User: The target is ZapB, a bacterial cell division protein. Its sequence is: MNGLSGMEKFSHLEDKIYLTIELVKKLREENERLEGEVSRLRTELSQAAAGDGGGEKVNELLGEREAIQAKVEAMLDALAEIDPEIAAAVAG

The starting binder is a nanobody: EVQLVESGGGLVQPGRSLTLSCAASGFTISTAIMGWYRQAPGKQRELVAAIIISVPVYADSVKGRFTISRDNAKNSIYLQMNSLRPEDTALYYCAAWKDLTSLDYWGQGTQVTVSS

Here is the predicted structure of the unmutated complex.
């Protein structure tokens, strides 16, 4: 039994739950940071008569925010399948 | 078939740096949870670092010394290990999963040995 297959999966689940909770919290922090950066860039664009480069950066950050939000929702759904009370507490 | 292939391990002196790579095939890593784990002889496997999208987490023992990153175009993740210590000696594994209920994928591991 030298592989990291099925036996590792069972012993690993508790660690994955802890990691998932930490990642959800960190993803929400990053989402807030990105919101701030988008707000800042939009203000700069408004003041500089809308340069092209700033608009591309805003679109990139909004795309990343959407991916983060989708993954947070998926991770919370997976937590809820295991323990609805933990998922609700993390969802806050 | 999903495969994770680690590379970059070796023997290095304390205080030096090393970069590990993990190339994935058979699935796209862009939204997966990807991580590095390590196991020293006689010890339990432990999380070193993990990343999802652009967001990393680190074990306390490696914070400030190690940096995880991903390159979606190469379908790979990396672990930059700086200021290496003898206690970092371990077999380092790349791991991936989509979520808590999905199948985990693991590489075969790459050995890192930090010794005078």
């Amino acid at each position: 039994m030298n592989g990291l297959s099925g036996m590792e999966k069972f012993s690993h689940l508790e660690d994955k739950i802890y990691l998932t909770i930490e990642l959800v919290k960190k993803l929400r922090e990053e989402n807030e940071r990105l919101e701030g950066e988008v707000s800042r860039l939009r203000t700069e664009l408004s003041q500089a008569a809308a340069g092209d480069g700033g608009g591309e950066k805003v679109n990139e950050l909004l795309g990343e925010r959407e991916a983060i939000q989708a993954k947070v929702e998926a991770m919370l759904d997976a937590l809820a399948e295991i323990d609805p009370e933990i998922a609700a507490a993390v969802a806050g | 078939e999903v495969q994770l292939v680690e590379s970059g391990g070796g023997l290095v002196q304390p205080g030096r740096s090393l970069t590990l790579s993990c190339a994935a095939s058979g699935f796209t890593i862009s939204t997966a949870i990807m991580g590095w784990y390590r196991q020293a002889p006689g010890k339990q496997r432990e999380l070193v670092a993990a990343i999802i999208i652009s967001v990393p987490v680190y074990a306390d023992s490696v914070k400030g010394r190690f940096t995880i990153s991903r390159d979606n175009a190469k379908n790979s993740i990396y672990l930059q290990m700086n200021s290496l210590r003898p206690e970092d000696t371990a077999l380092y594994y790349c791991a991936a999963w989509k979520d808590l209920t999905s199948l985990d994928y693991w590489g075969q591991g790459t050995q890192v040995t930090v010794s005078s």

Where does it sit on ZapB?

Model: On a helical surface where the target's nonpolar Leu19, Leu23, Leu27, Ile68 and Ile82 lie among polar residues such as His12, Lys16 and Lys71. The binder's CDR2 loop covers the area around target Leu23 and Ile68, while CDR3 reaches target Lys16 and Ile82. Every structure and binding effect described here is a computational prediction, not a measurement.

User: Each step is compared with the parent sequence, meaning the best design so far. Would Val55Ile with Leu103Pro hurt how this binder sticks?

Model: Yes, it's predicted to hurt badly. Binder Val55 rests against target Lys26, Leu27 and Glu30, while binder Leu103 only grazes target Lys9. The variant cannot be placed reliably, so its contacts are unknown. Proline may distort CDR3, but this step doesn't separate the swaps. Neither is kept.

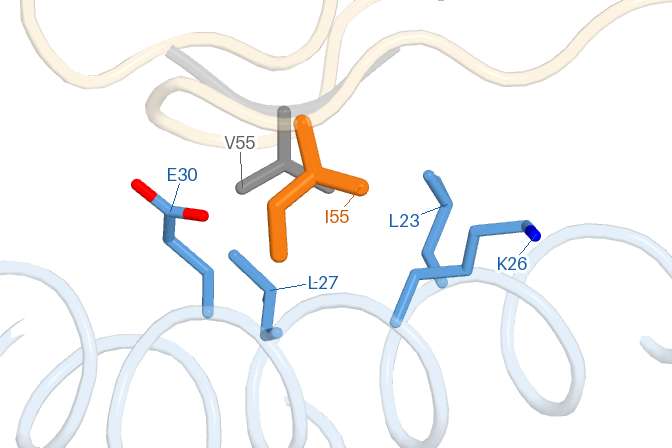
Val55Ile overlaid on the parent's pose, with the old side chain gray, the new one orange and target Leu23, Lys26, Leu27 and Glu30 blue. Dashes in these pictures mark polar contacts in a single prediction; the text counts only contacts that most of the models share.

User: If Ser102Trp were the only difference from the parent sequence, would binding remain the same?

Model: No, it is expected to decrease. This CDR3 serine just brushes target Lys9 and Lys16. There may be too little room for tryptophan, though the variant has no dependable pose to confirm that. Serine stays.

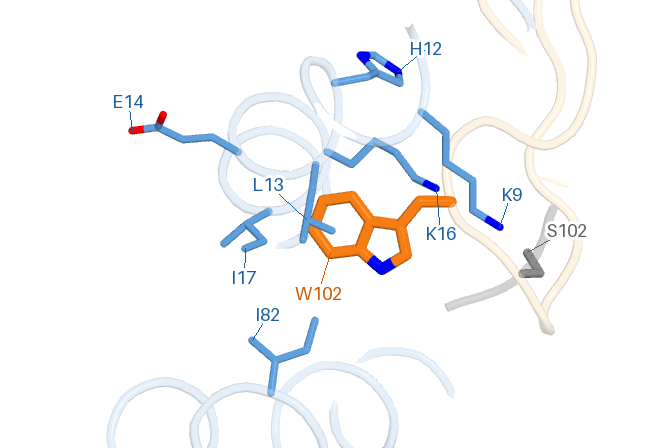
Ser102Trp overlaid on the parent's pose, near target Lys9, Leu13 and Lys16.

User: Gain, loss or no change from Ile53Phe?

Model: A predicted gain. Isoleucine at this CDR2 position meets target Ala67 and Ile68; phenylalanine keeps both and also reaches Leu27 and Lys71. The broader nonpolar surface plausibly outweighs the loss of a hydrogen bond from binder Ser54 to target Glu64. The swap enters the parent sequence.

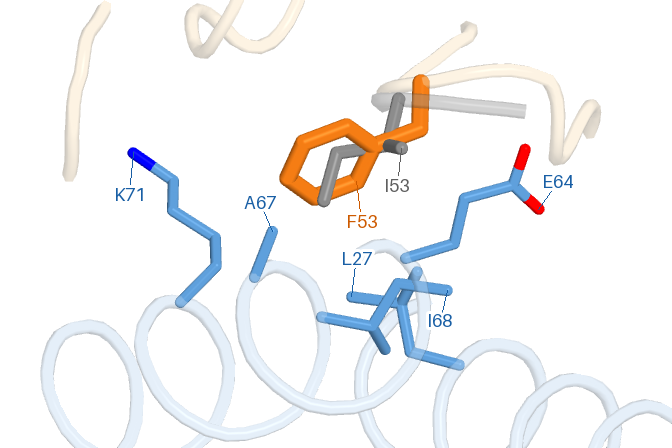
Ile53Phe among target Leu27, Glu64, Ala67, Ile68 and Lys71.

User: Tag the Ile52Leu variant: better, worse or tie.

Model: Better, as modelled. Leucine retains this CDR2 position's contacts with target Leu23, Leu27 and Lys71, and adds Met75. The two side chains are the same size, but leucine branches farther from the backbone, which seems to suit this hollow. It is carried forward.

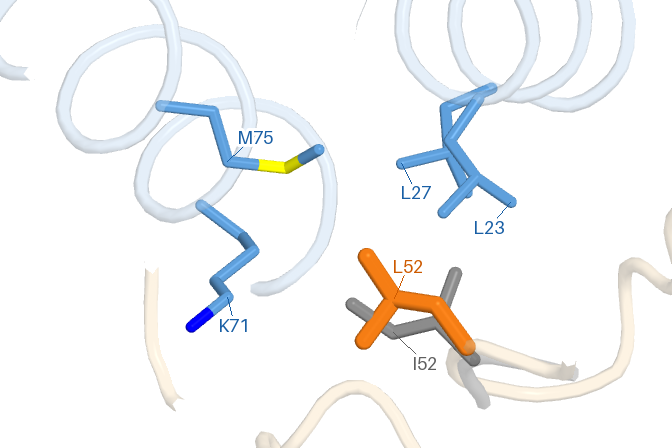
Ile52Leu beside target Leu23, Leu27, Lys71 and Met75.

User: Tell me what Phe53His does to affinity.

Model: It lowers predicted affinity. Histidine still meets target Ile68 and forms a hydrogen bond to Glu64, but gives up Leu27, Ala67 and Lys71. Elsewhere, binder Trp97 gains target His12 and binder Val55 loses target Glu30. The new polar bond apparently cannot repay the lost nonpolar contact, so Phe53 remains.

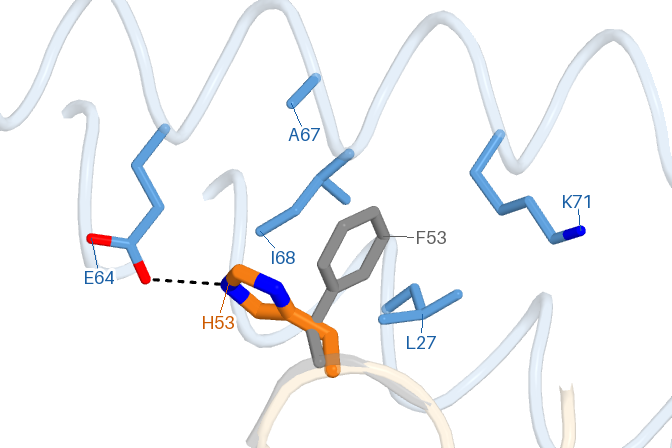
Phe53His with target Leu27, Glu64, Ala67, Ile68 and Lys71.

User: Would Leu100Tyr hurt binding?

Model: Yes, the predicted damage is large. In the parent sequence, this CDR3 leucine nestles among target Lys16, Ile17, Thr20, Leu79 and Ile82. Tyrosine reaches only Lys16 and Ala78. Binder Thr101 also loses target Ala78 and Glu81, and binder Tyr37 loses target His12. The ring is probably too bulky for the pocket and displaces the loop. The swap is dropped.

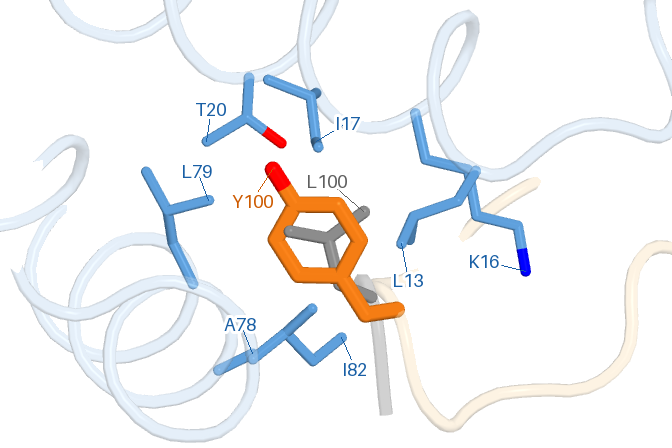
Leu100Tyr near target Lys16, Ile17, Ala78, Leu79 and Ile82.

User: With Phe53Thr and Val57Ile as the only differences, would binding stay the same?

Model: No, computed binding falls sharply. Threonine merely skims target Leu27, abandoning the ring's contacts with Ala67, Ile68 and Lys71. At binder position 57, isoleucine meets the same target residues as valine: Leu19, Glu22, Leu23 and Lys26. Binder Leu52 and Val55 also shed contacts, although binder Trp97 and Asp104 gain target His12. Losing the ring is the likelier cause, but neither swap is tested alone. Both are discarded.

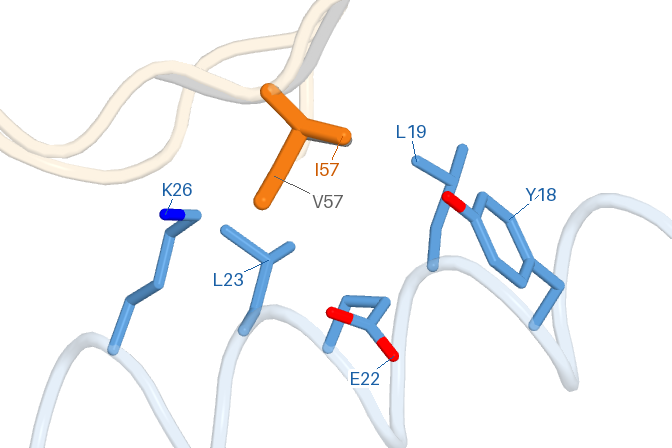
Val57Ile against target Leu19, Glu22, Leu23 and Lys26.

User: Gain, loss or no change from Val55Ile alone?

Model: Essentially no predicted change. Isoleucine keeps target Lys26 and Glu30 but loses Leu27, and the parent sequence retains valine. This points toward Leu103Pro as the trouble in the first step, although the parent has changed since then.

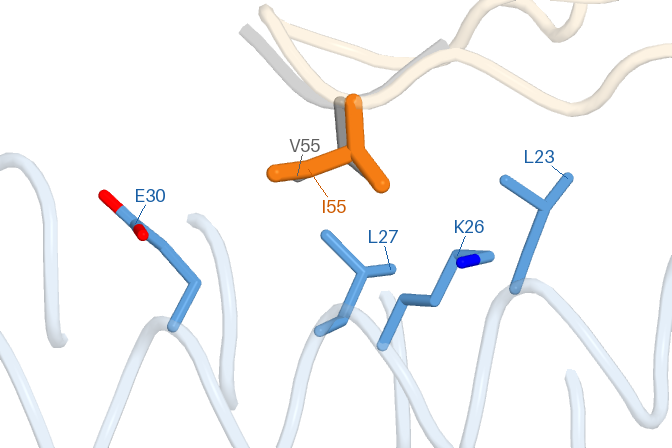
Val55Ile alongside target Leu23, Lys26, Leu27 and Glu30.

User: Better, worse or tie for Ile33Leu plus Ala50Val?

Model: Worse, by prediction. Position 33 in CDR1 still touches target Leu23, and position 50 in CDR2 still touches target Leu19. The losses lie elsewhere: binder Phe53, Asp99 and Thr101 part from target Leu27, Ala78 and Glu81, respectively. Altered shape or added bulk may shift how the nanobody sits. Neither swap is retained.

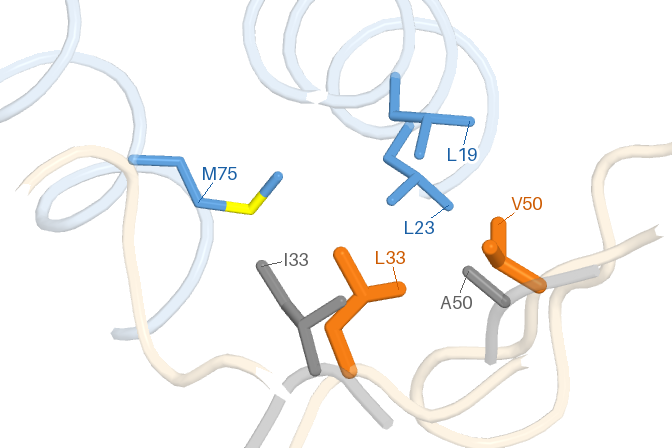
Ile33Leu and Ala50Val facing target Leu19, Leu23 and Met75.

User: What does Val55Pro do to affinity?

Model: It greatly lowers the expected affinity. Valine lies against target Lys26, Leu27 and Glu30, whereas the proline variant has no trustworthy placement. Since isoleucine is tolerated here, the problem may be proline's constrained backbone and missing amide hydrogen, which could reshape CDR2. Valine stays.

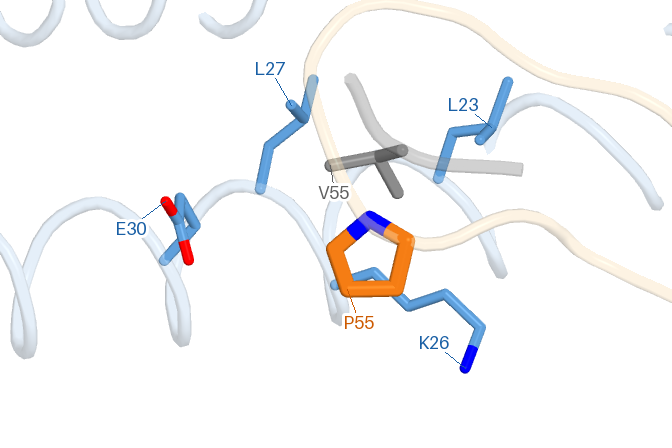
Val55Pro overlaid on the parent's pose, beside target Lys26, Leu27 and Glu30.

User: Would Thr101Ser weaken the binder's hold?

Model: No, the prediction shows no real effect. This CDR3 threonine contacts target Ala78 and Glu81, while serine only brushes Ala78. Binder Phe53 also slips off target Leu27. Those contacts seem to contribute little, but with nothing gained, the parent sequence keeps threonine.

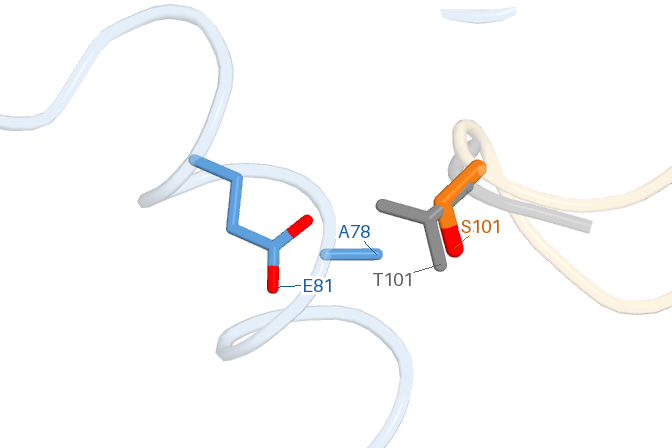
Thr101Ser next to target Ala78 and Glu81.

User: If Ser54Lys and Leu100Val were the only differences, would binding remain the same?

Model: No, it is predicted to increase. Binder position 54 stays peripheral, trading a faint touch on target Glu30 for one on Glu64, where a positive charge could help. Valine at 100 keeps target Lys16, Ile17 and Ile82, loses Thr20 and Leu79, and adds Ala78.

Nearby, binder Trp97 gains target His12, binder Thr101 gains target Ile82, and the backbone of binder Ser102 hydrogen-bonds to target Lys16. A smaller side chain may let CDR3 settle more closely, but the credit belongs to the pair. Both join the parent sequence.

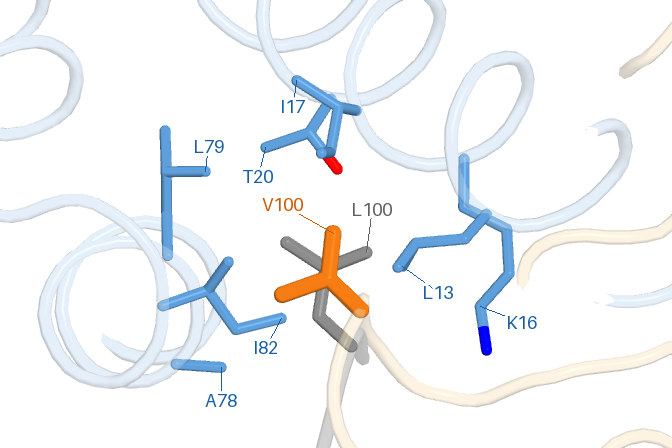
Leu100Val among target Lys16, Ile17, Thr20, Ala78, Leu79 and Ile82.

User: Gain, loss or no change from Phe53Trp?

Model: A computed loss. In the current parent, phenylalanine meets target Ala67, Ile68 and Lys71. Tryptophan keeps these and adds Leu27, but binder Leu52 loses that same residue. The larger ring may crowd its neighbour, though the contacts alone don't settle it. Phe53 is retained.

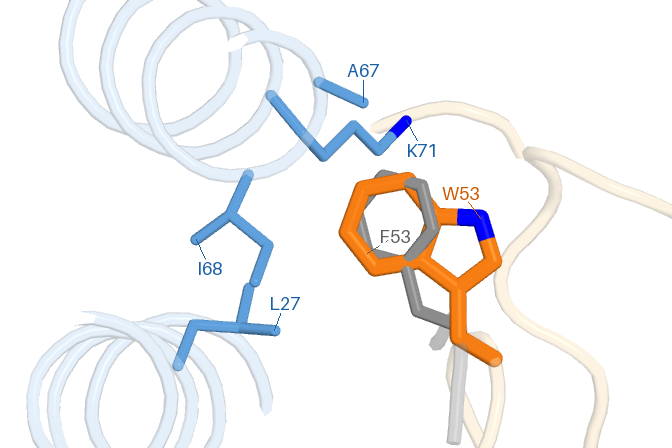
Phe53Trp beside target Leu27, Ala67, Ile68 and Lys71.

User: Tag Pro56Gln with Thr101Trp as better, worse or tie.

Model: Worse in the prediction. Either residue at binder position 56 scarcely reaches target Lys26, and tryptophan at 101 meets target Ala78, Glu81 and Ile82, just as threonine does. Binder Val57 even gains target Tyr18. The contacts don't explain the decline, and both swaps are left behind.

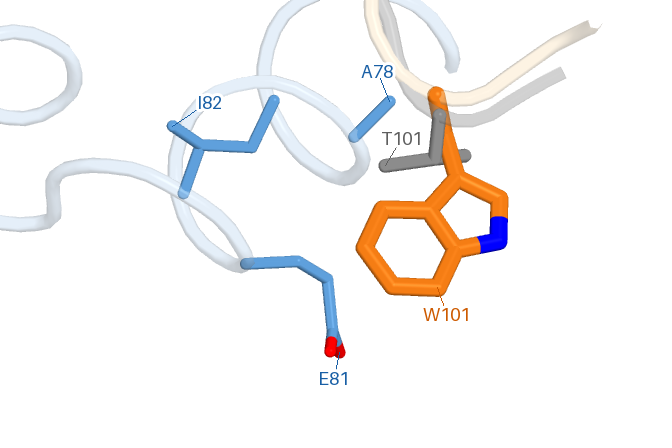
Thr101Trp near target Ala78, Glu81 and Ile82.

User: Tell me what Leu52Phe and Thr101Val together do to affinity.

Model: They lower modelled affinity steeply. Phenylalanine at 52 holds target Leu27 and Lys71 but loses Leu23 and Met75. Valine at 101 holds target Ala78 and Ile82 but loses Glu81. Binder Phe53 trades target Lys71 for Glu64, and new contacts from binder Ile33 and Val100 evidently don't compensate. A rigid ring may fit poorly where leucine sits, but either swap could contribute. The parent sequence stands.

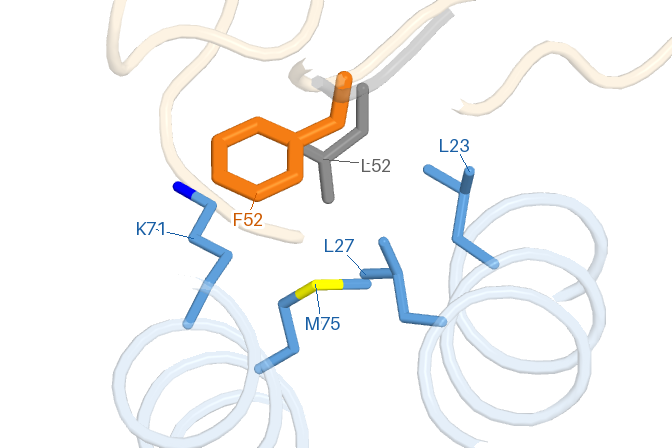
Leu52Phe with target Leu23, Leu27, Lys71 and Met75.

User: Would Lys54Thr with Asp104Trp hurt how the binder sticks?

Model: Yes, it's predicted to hurt a great deal. Binder Lys54 only grazes target Glu64, but Asp104 in CDR3 lies against target His12 and Lys16, making a hydrogen bond to the first and a salt bridge to the second. No reliable pose emerges for the variant. Replacing that carboxylate with a bulky neutral ring is the more plausible cause, though it isn't isolated. Neither swap is kept.

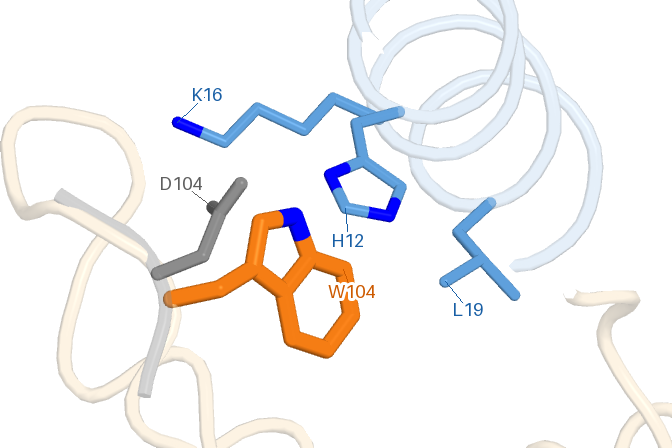
Asp104Trp overlaid for comparison with target His12, Lys16 and Leu19.

User: Which design comes out best overall?

Model: The one carrying Ile52Leu, Ile53Phe, Ser54Lys and Leu100Val. It is predicted to bind far better than the starting nanobody, with moderate confidence in the modelled interface.

Its sequence is: EVQLVESGGGLVQPGRSLTLSCAASGFTISTAIMGWYRQAPGKQRELVAAILFKVPVYADSVKGRFTISRDNAKNSIYLQMNSLRPEDTALYYCAAWKDVTSLDYWGQGTQVTVSS

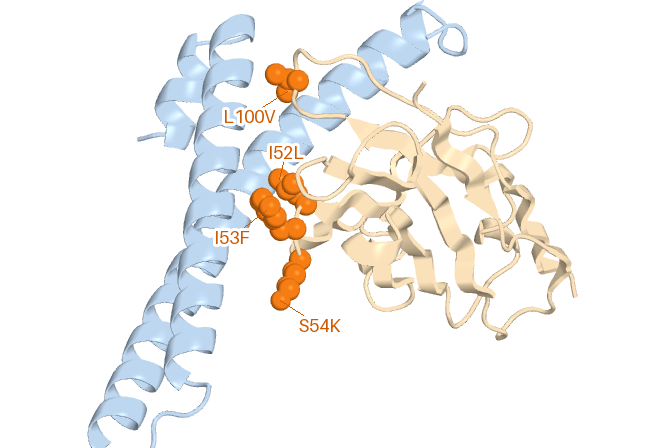
The whole final complex, with ZapB pale blue, the binder pale orange and the side chains that differ from the start as orange spheres.

User: What does this target want from a binder?

Model: The predictions favor closely fitted nonpolar side chains in two areas. In CDR2, that means leucine at 52 against target Leu23, Leu27, Lys71 and Met75, and phenylalanine at 53 against target Ala67, Ile68 and Lys71. Binder Val55 and Val57 extend this patch toward target Lys26 and Leu19. In CDR3, they favor a compact aliphatic residue at 100, between target Ile17 and Ile82; the best version is valine, accompanied by lysine at binder position 54.

Polar contacts complete the modelled interface. Binder Asp104 engages target His12 and Lys16, binder Tyr37 hydrogen-bonds to target His12 and Asp15, and the binder's backbone bonds to target Lys16 and Lys71. Binder Trp97 and Trp106 add aromatic cover around target His12.

The predictions disfavor histidine or tryptophan at binder position 53, proline at 55, tyrosine at 100 and tryptophan at 102. Paired swaps also cast suspicion on phenylalanine at 52, threonine at 53, proline at 103, reshaping 33 and 50 together, and removing the acid at 104. On this surface, they favor matching shape over simply adding bulk.